# A nanobody against a Microcoleus Calx-beta domain

The starting design was a nanobody that lay with its CDR2 and CDR3 loops against the strands and adjoining loops of a Calx-beta domain-containing protein from an unclassified Microcoleus. All structures and binding effects described here were computed, not measured.

Target sequence: MAFILSSKEFWVAEGGKVRGAVLRKGDTSLREVVMLSTSARSAKPGVDYQHIEKEIEFLPGERQLDFDIQIYRDNQPEFQEEFAIQLLRVPQTHFGYAGQLEEPNIAIVKILDMDT

Starting nanobody: DVQLVESGGGSVQAGGSLRLSCAASGKTLSNNAVGWFRQAPGKEREGVAAGIRGYGGTYYADSVKGRFTVSLDNAENTVYLQMNSLKPEDTALYYCAAAEGDWFSLDDPDLFAYWGQGTQVTVSS

Folding the sequences together gives this model.
């Protein structure tokens, strides 16, 4: 009866696409909702990576929902940049219950530059 | 399909060194994630080190940082793991692994589609 991210750290090539998952642990009989959001660190949303901010609805019986984040290619040779992916609790909705969170509920995504 | 063959395992005294090699053959992958995992008897497989071909930066598990180094030889299509200052706790079956994608996480071995048979490393006191 708790939600976690599939990993606490991701490494992805510039221009690549990271795939993660939100996992539901324990009882799956309820309709539950969690918020999935990206947050800036050294990487800039919309410029270096696809910004995500959305509610994820788990229907009864669902244990895993996947998500993708597109990483954009830029022309600047920079050292490794990063951003975070967070699970957040939402107020109870008229469709179901707000999901509880456990760790990992935050993950760091590290963007790797080419070896040129 | 990609085939991975590890070599270089063996027995060594604590404080010693070994160098593992992983030769890849078959289908050519570019800009893919490659890495090393290990599994001791009775334990879960754990990530040791990984990187993405053609991109800078390699990641190491905290337990091996400063002692292990990954290197890539693109001309030989080979991944190396240099293991220094070996401890009995490093005793395990070591696997080379590759993913088709341009991302990885060491927390989830299921992301890696291709695996070698493994090479045994035994470190005695």
């Amino acid at each position: 009866m708790a939600f976690i991210l599939s990993s606490k750290e991701f490494w992805v090539a510039e221009g690549g696409k990271v795939r993660g998952a939100v996992l539901r642990k324990g009882d799956t009989s309820l309709r539950e909702v969690v918020m999935l959001s990206t947050s800036a660190r050294s990487a800039k949303p919309g410029v270096d990576y696809q910004h995500i901010e959305k509610e994820i609805e788990f229907l009864p019986g669902e244990r895993q929902l996947d998500f993708d984040i597109q990483i954009y290619r830029d022309n600047q040779p920079e050292f490794q940049e990063e951003f975070a992916i967070q699970l957040l609790r939402v107020p109870q909705t008229h469709f179901g219950y707000a999901g509880q969170l456990e760790e990992p509920n935050i993950a760091i995504v590290k963007i790797l530059d080419m070896d040129t | 399909d990609v085939q991975l063959v590890e070599s270089g395992g063996g027995s060594v005294q604590a404080g010693g060194s070994l160098r593992l090699s992983c030769a890849a053959s078959g289908k050519t992958l570019s800009n893919n994630a490659v890495g090393w995992f290990r599994q001791a008897p009775g334990k879960e497989r754990e990530g040791v080190a990984a990187g993405i071909r053609g991109y800078g930066g390699t990641y190491y598990a905290d337990s091996v940082k400063g002692r292990f180094t990954v290197s890539l030889d693109n001309a030989e299509n080979t991944v190396y793991l240099q293991m220094n200052s070996l401890k009995p706790e490093d005793t395990a079956l070591y696997y080379c692994a590759a993913a088709e994608g341009d991302w990885f996480s060491l927390d989830d071995p299921d992301l890696f589609a291709y695996w070698g048979q493994g090479t045994q490393v035994t470190v005695s006191s």

Numbering is sequential along each chain and follows no antibody scheme. In CDR2, binder Gly54 and Gly56 made backbone hydrogen bonds with target Asp115 and Asp113, while binder Ile52 and Tyr55 rested against target Ala13 and Leu112. In CDR3, binder Asp102 and Phe104 paired with the backbone of target Ala13 and Trp11, and binder Ser105 and Asp107 hydrogen-bonded to target Ser7.

## Trp103 to Thr

Changing binder Trp103 to Thr left predicted affinity about the same, and the starting design remained the baseline. The tryptophan had covered target Phe10, Val12, Val18 and Arg19. Threonine kept all but Phe10, which binder Ser105 also stopped touching. A new hydrogen bond to the target Trp11 backbone may have compensated.

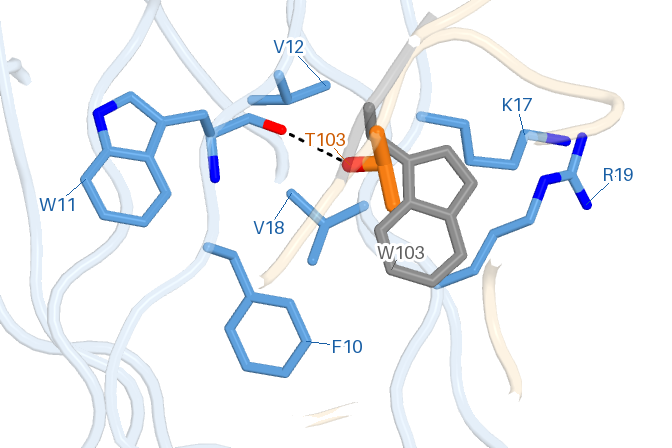
Trp103 to Thr near target Phe10, Val12 and Val18, with the old side chain gray, the new one orange and target residues blue. Dashes in these pictures mark polar contacts in a single prediction; a bond that most other predictions lack is treated as absent in the text.

## Tyr59 to Phe

Predicted affinity decreased with Tyr59 to Phe in CDR2. The tyrosine had leaned on target Trp11, whereas the variant could not be placed reliably. The missing hydroxyl may have mattered, but the contacts did not show how.

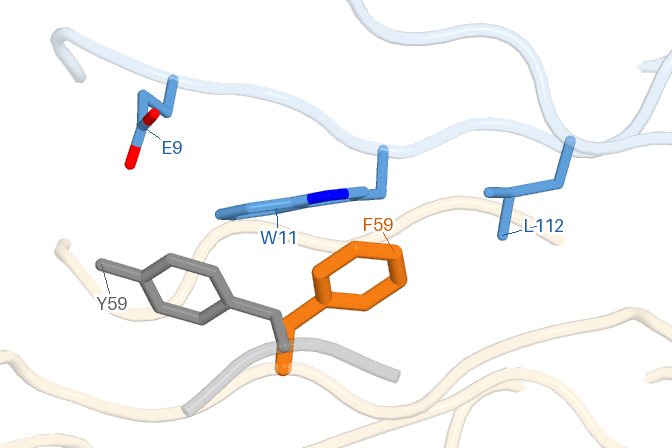
Tyr59 to Phe, with target Glu9, Trp11 and Leu112.

## Trp103 to Asp

Binder Trp103 to Asp brought a large predicted loss. No dependable bound structure emerged. A carboxylate is costly to strip of water, so it probably suited the hydrophobic surface of target Phe10, Val12 and Val18 poorly.

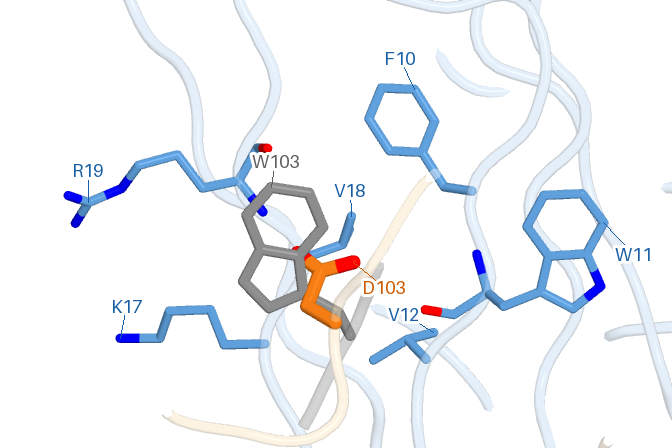
Trp103 to Asp, overlaid on the baseline pose, with target Phe10, Val12 and Val18.

## Trp103 to Glu

With binder Trp103 to Glu, predicted affinity was also far lower. The binding mode was again uncertain. The longer acid offered no rescue despite nearby target Arg19, which suggested that charge was more of a problem than reach.

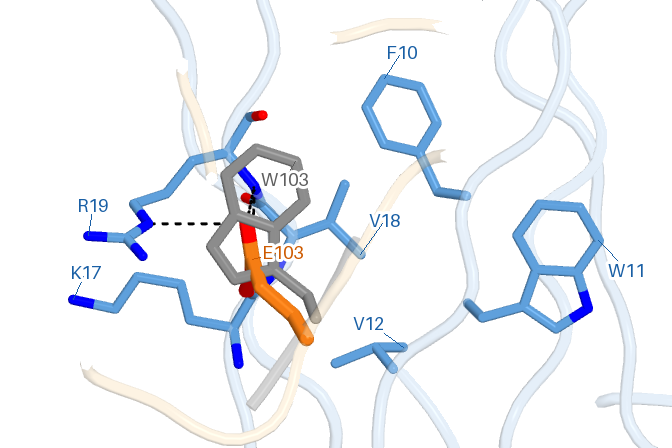
Trp103 to Glu beside target Phe10, Val18 and Arg19.

## Tyr59 to Trp

Binder Tyr59 to Trp gave a predicted gain and entered the baseline. Both rings lay against target Trp11, but the broader indole plausibly covered it better, consistent with phenylalanine, the smallest ring tried, faring worst. The gain came even though binder Asp102 lost its contacts with target Gly16 and Lys17 in this model.

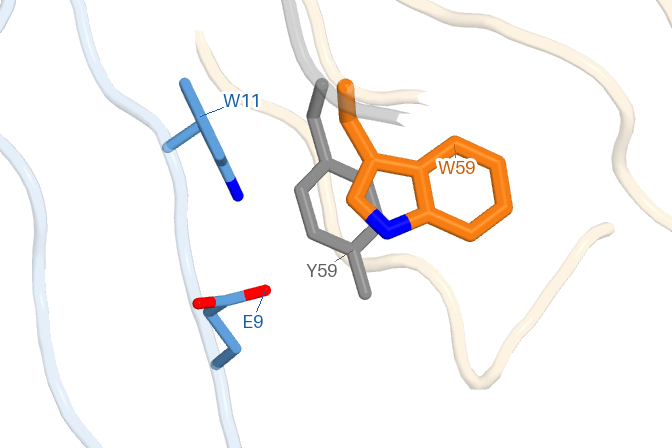
Tyr59 to Trp, with target Glu9 and Trp11.

## Gly56 to Lys

Predicted affinity increased with Gly56 to Lys in CDR2, and the edit was carried forward alongside Trp59. Lysine preserved the backbone pairing with target Asp113 and traded a hydrogen bond to Asp115 for packing against Met114 and Asp115. Binder Tyr55 also gained a hydrogen bond to the target Glu14 backbone. Both the added surface and a positive charge beside this acidic loop may have helped.

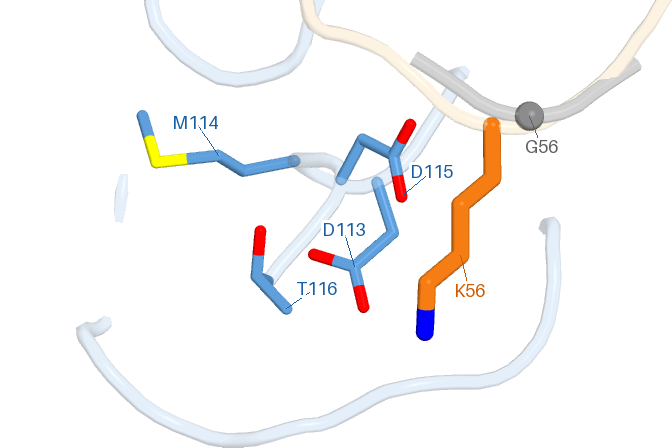
Gly56 to Lys next to target Asp113, Met114 and Asp115.

## Asp102 to Leu

Asp102 to Leu in CDR3 lowered predicted affinity sharply. In the current baseline, the aspartate again touched target Gly16 and hydrogen-bonded to the Lys17 backbone. Leucine lost both contacts, keeping the backbone pairing with target Ala13 and settling against that residue. The bond from binder Tyr55 to target Glu14 also disappeared. Nonpolar bulk appeared to be a poor substitute for a small polar group here.

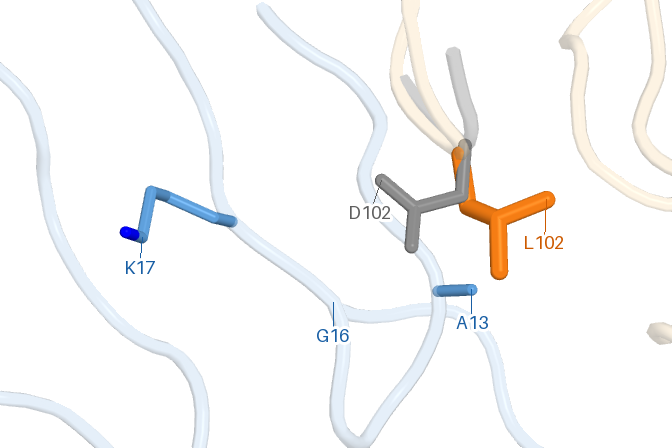
Asp102 to Leu, with target Ala13, Gly16 and Lys17.

## Leu106 to Phe

A large predicted loss followed Leu106 to Phe in CDR3. Leucine had rested on target Trp11, but phenylalanine found no consistent contact, perhaps because its ring did not fit. Binder Trp59 gained a hydrogen bond to target Glu9, while binder Tyr55 lost its bond to target Glu14.

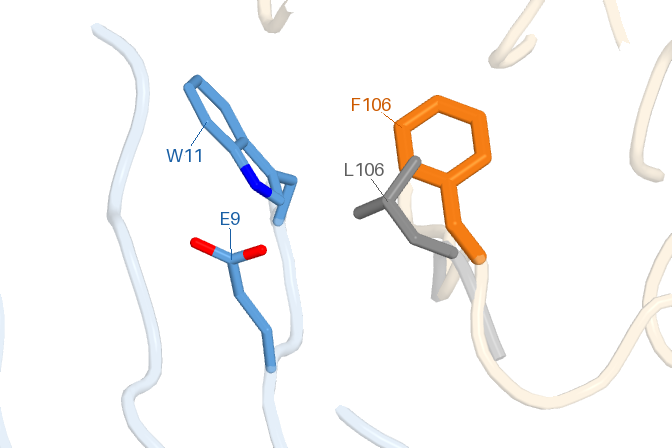
Leu106 to Phe near target Glu9 and Trp11.

## Trp103 to Thr, with Trp59 and Lys56 present

Repeated on the updated baseline, binder Trp103 to Thr made predicted affinity far lower. Threonine now touched target Phe10 and Val18 and hydrogen-bonded to the Lys17 backbone, giving up Val12 and Arg19. Elsewhere, binder Trp59 gained a bond to target Glu9, binder Asp102 met the surface of target Ala13, and binder Tyr55 lost its bond to target Glu14.

Threonine's earlier bond to target Trp11 was absent, which may partly explain the different outcome. Tolerance of an edit in one design did not carry over to another.

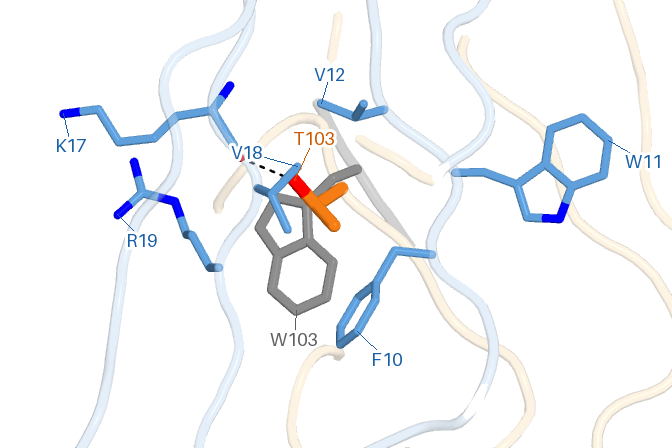
Trp103 to Thr, with target Phe10, Val12, Lys17, Val18 and Arg19.

## Lys56 to Arg

Binder Lys56 to Arg made little difference to predicted affinity, so lysine stayed. Arginine retained the pairing with target Asp113 and the packing against Asp115, while its contact with Met114 became a hydrogen bond to the backbone. Either long, positive side chain seemed to suit this loop.

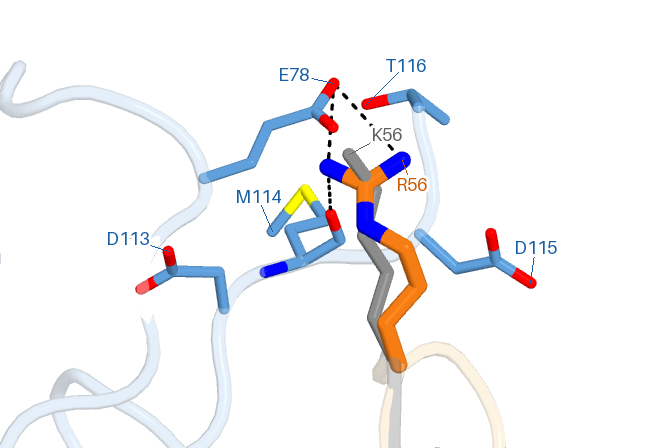
Lys56 to Arg beside target Asp113, Met114 and Asp115.

## Thr58 to Ser

Predicted affinity held steady with Thr58 to Ser in CDR2, and the edit was not kept. Both residues only grazed target Trp11, so the methyl group probably contributed little. Binder Asp102 gained packing against target Ala13, and binder Tyr55 lost its bond to target Glu14. Losing that bond was therefore unlikely to explain the large losses in other variants by itself.

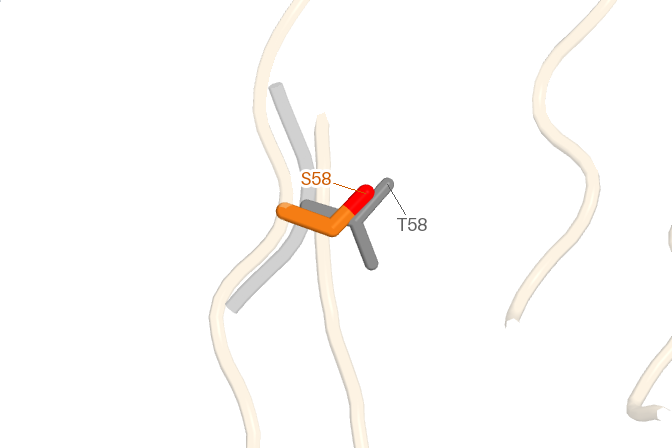
Thr58 to Ser, with no target residue close enough to be drawn.

## Asp102 to Tyr

Binder Asp102 to Tyr caused a large predicted loss. Like leucine, tyrosine kept the backbone pairing and lay against target Ala13 but lost Gly16 and Lys17, and binder Tyr55 again released target Glu14. The shared outcome suggested that this site preferred aspartate's compact size or its charge.

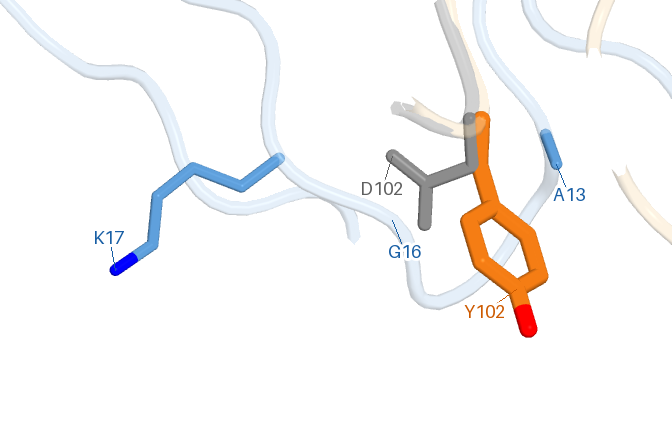
Asp102 to Tyr near target Ala13, Gly16 and Lys17.

## Gly57 to Asp

Predicted affinity decreased steeply with Gly57 to Asp in CDR2. Glycine had only brushed target Trp11 and Leu112, and the variant had no reliable placement, leaving the cause open. The loop may have needed glycine's flexibility or lacked room for a charged side chain.

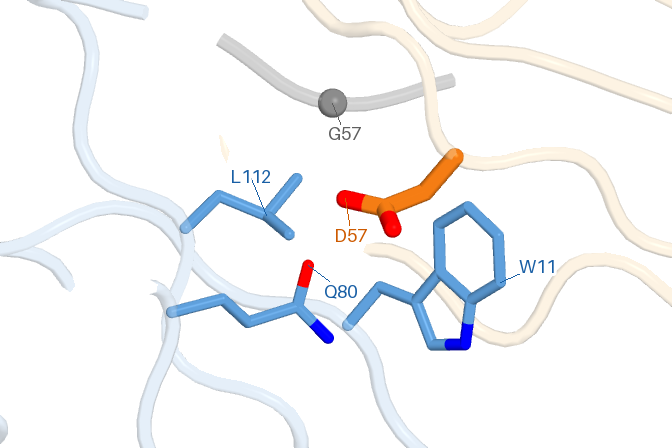
Gly57 to Asp, with target Trp11, Gln80 and Leu112.

## Tyr55 to His

Tyr55 to His in CDR2 left predicted affinity essentially unchanged, and tyrosine was retained. Histidine lay against the same target residues, Ala13, Leu112, Asp113 and Met114, without tyrosine's hydrogen bonds to Arg73 and the Glu14 backbone. Ring packing thus seemed more important than those bonds.

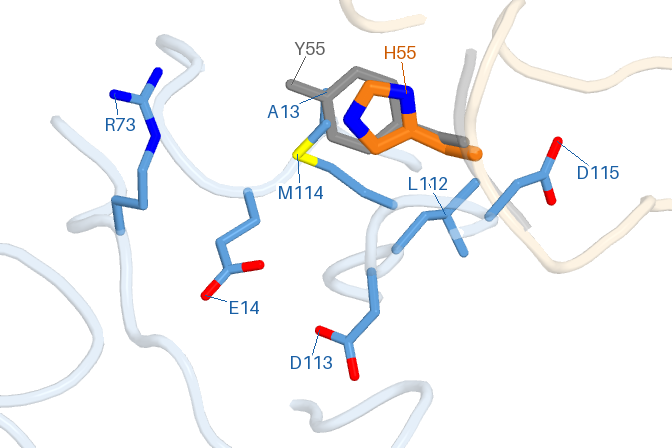
Tyr55 to His among target Ala13, Glu14, Arg73, Leu112 and Met114.

## Ile52 to His

For Ile52 to His in CDR2, predicted affinity was much lower. Isoleucine had nestled against target Val12, Ala13 and Leu112, whereas the variant yielded no trustworthy complex. A flat, polar ring was probably a poor match for that aliphatic patch.

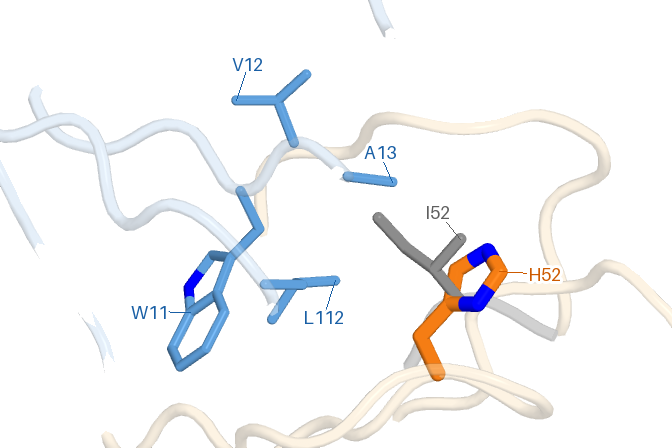
Ile52 to His beside target Val12, Ala13 and Leu112.

## Leu106 to Pro

Binder Leu106 to Pro raised predicted affinity and joined the baseline. Proline kept leucine's contact with target Trp11 and added packing against Glu9. Its compact ring may have fitted where phenylalanine could not, and may also have stiffened CDR3.

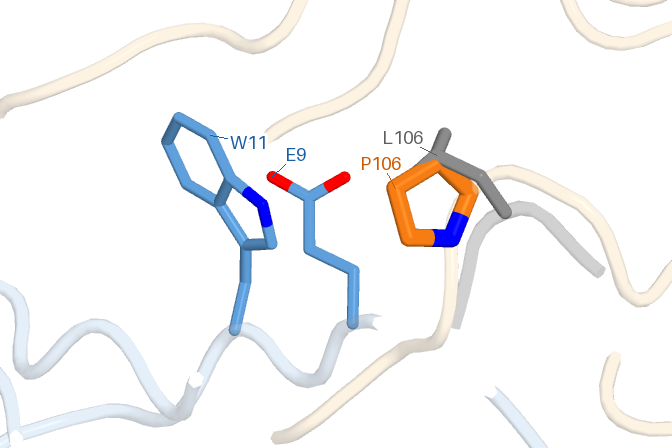
Leu106 to Pro, with target Glu9 and Trp11.

## Tyr59 to Trp, Gly56 to Lys and Leu106 to Pro together

The best design carried these three edits. Its predicted affinity was far higher than that of the starting nanobody, and its interface was modelled with confidence.

Final nanobody: DVQLVESGGGSVQAGGSLRLSCAASGKTLSNNAVGWFRQAPGKEREGVAAGIRGYKGTWYADSVKGRFTVSLDNAENTVYLQMNSLKPEDTALYYCAAAEGDWFSPDDPDLFAYWGQGTQVTVSS

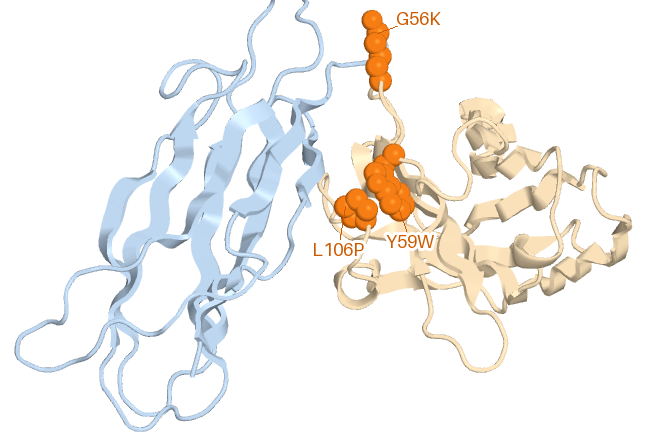
The final complex, with the target pale blue, the binder pale orange and binder Lys56, Trp59 and Pro106 as orange spheres.

## What this target wants from a binder

The predictions favored backbone pairing with target Trp11, Ala13, Asp113 and Asp115, supported by close side-chain packing. Around target Trp11, the preferred binder residues were a broad aromatic at 59 and a compact proline at 106, alongside the unedited Phe104. Binder Trp103 covered target Phe10, Val12, Val18 and Arg19, and the aliphatic binder Ile52 matched the patch around target Leu112. Beside the target's acidic terminal loop, the models favored lysine or arginine at binder position 56 and accepted either tyrosine or histidine at 55. Position 58 tolerated serine as well as threonine.

In the binder, the predictions argued against acids at 103 or in place of Gly57, histidine at 52, phenylalanine at 59 or 106, and bulky replacements for Asp102. They also favored keeping the large ring at 103, since threonine was tolerated there only in the starting design.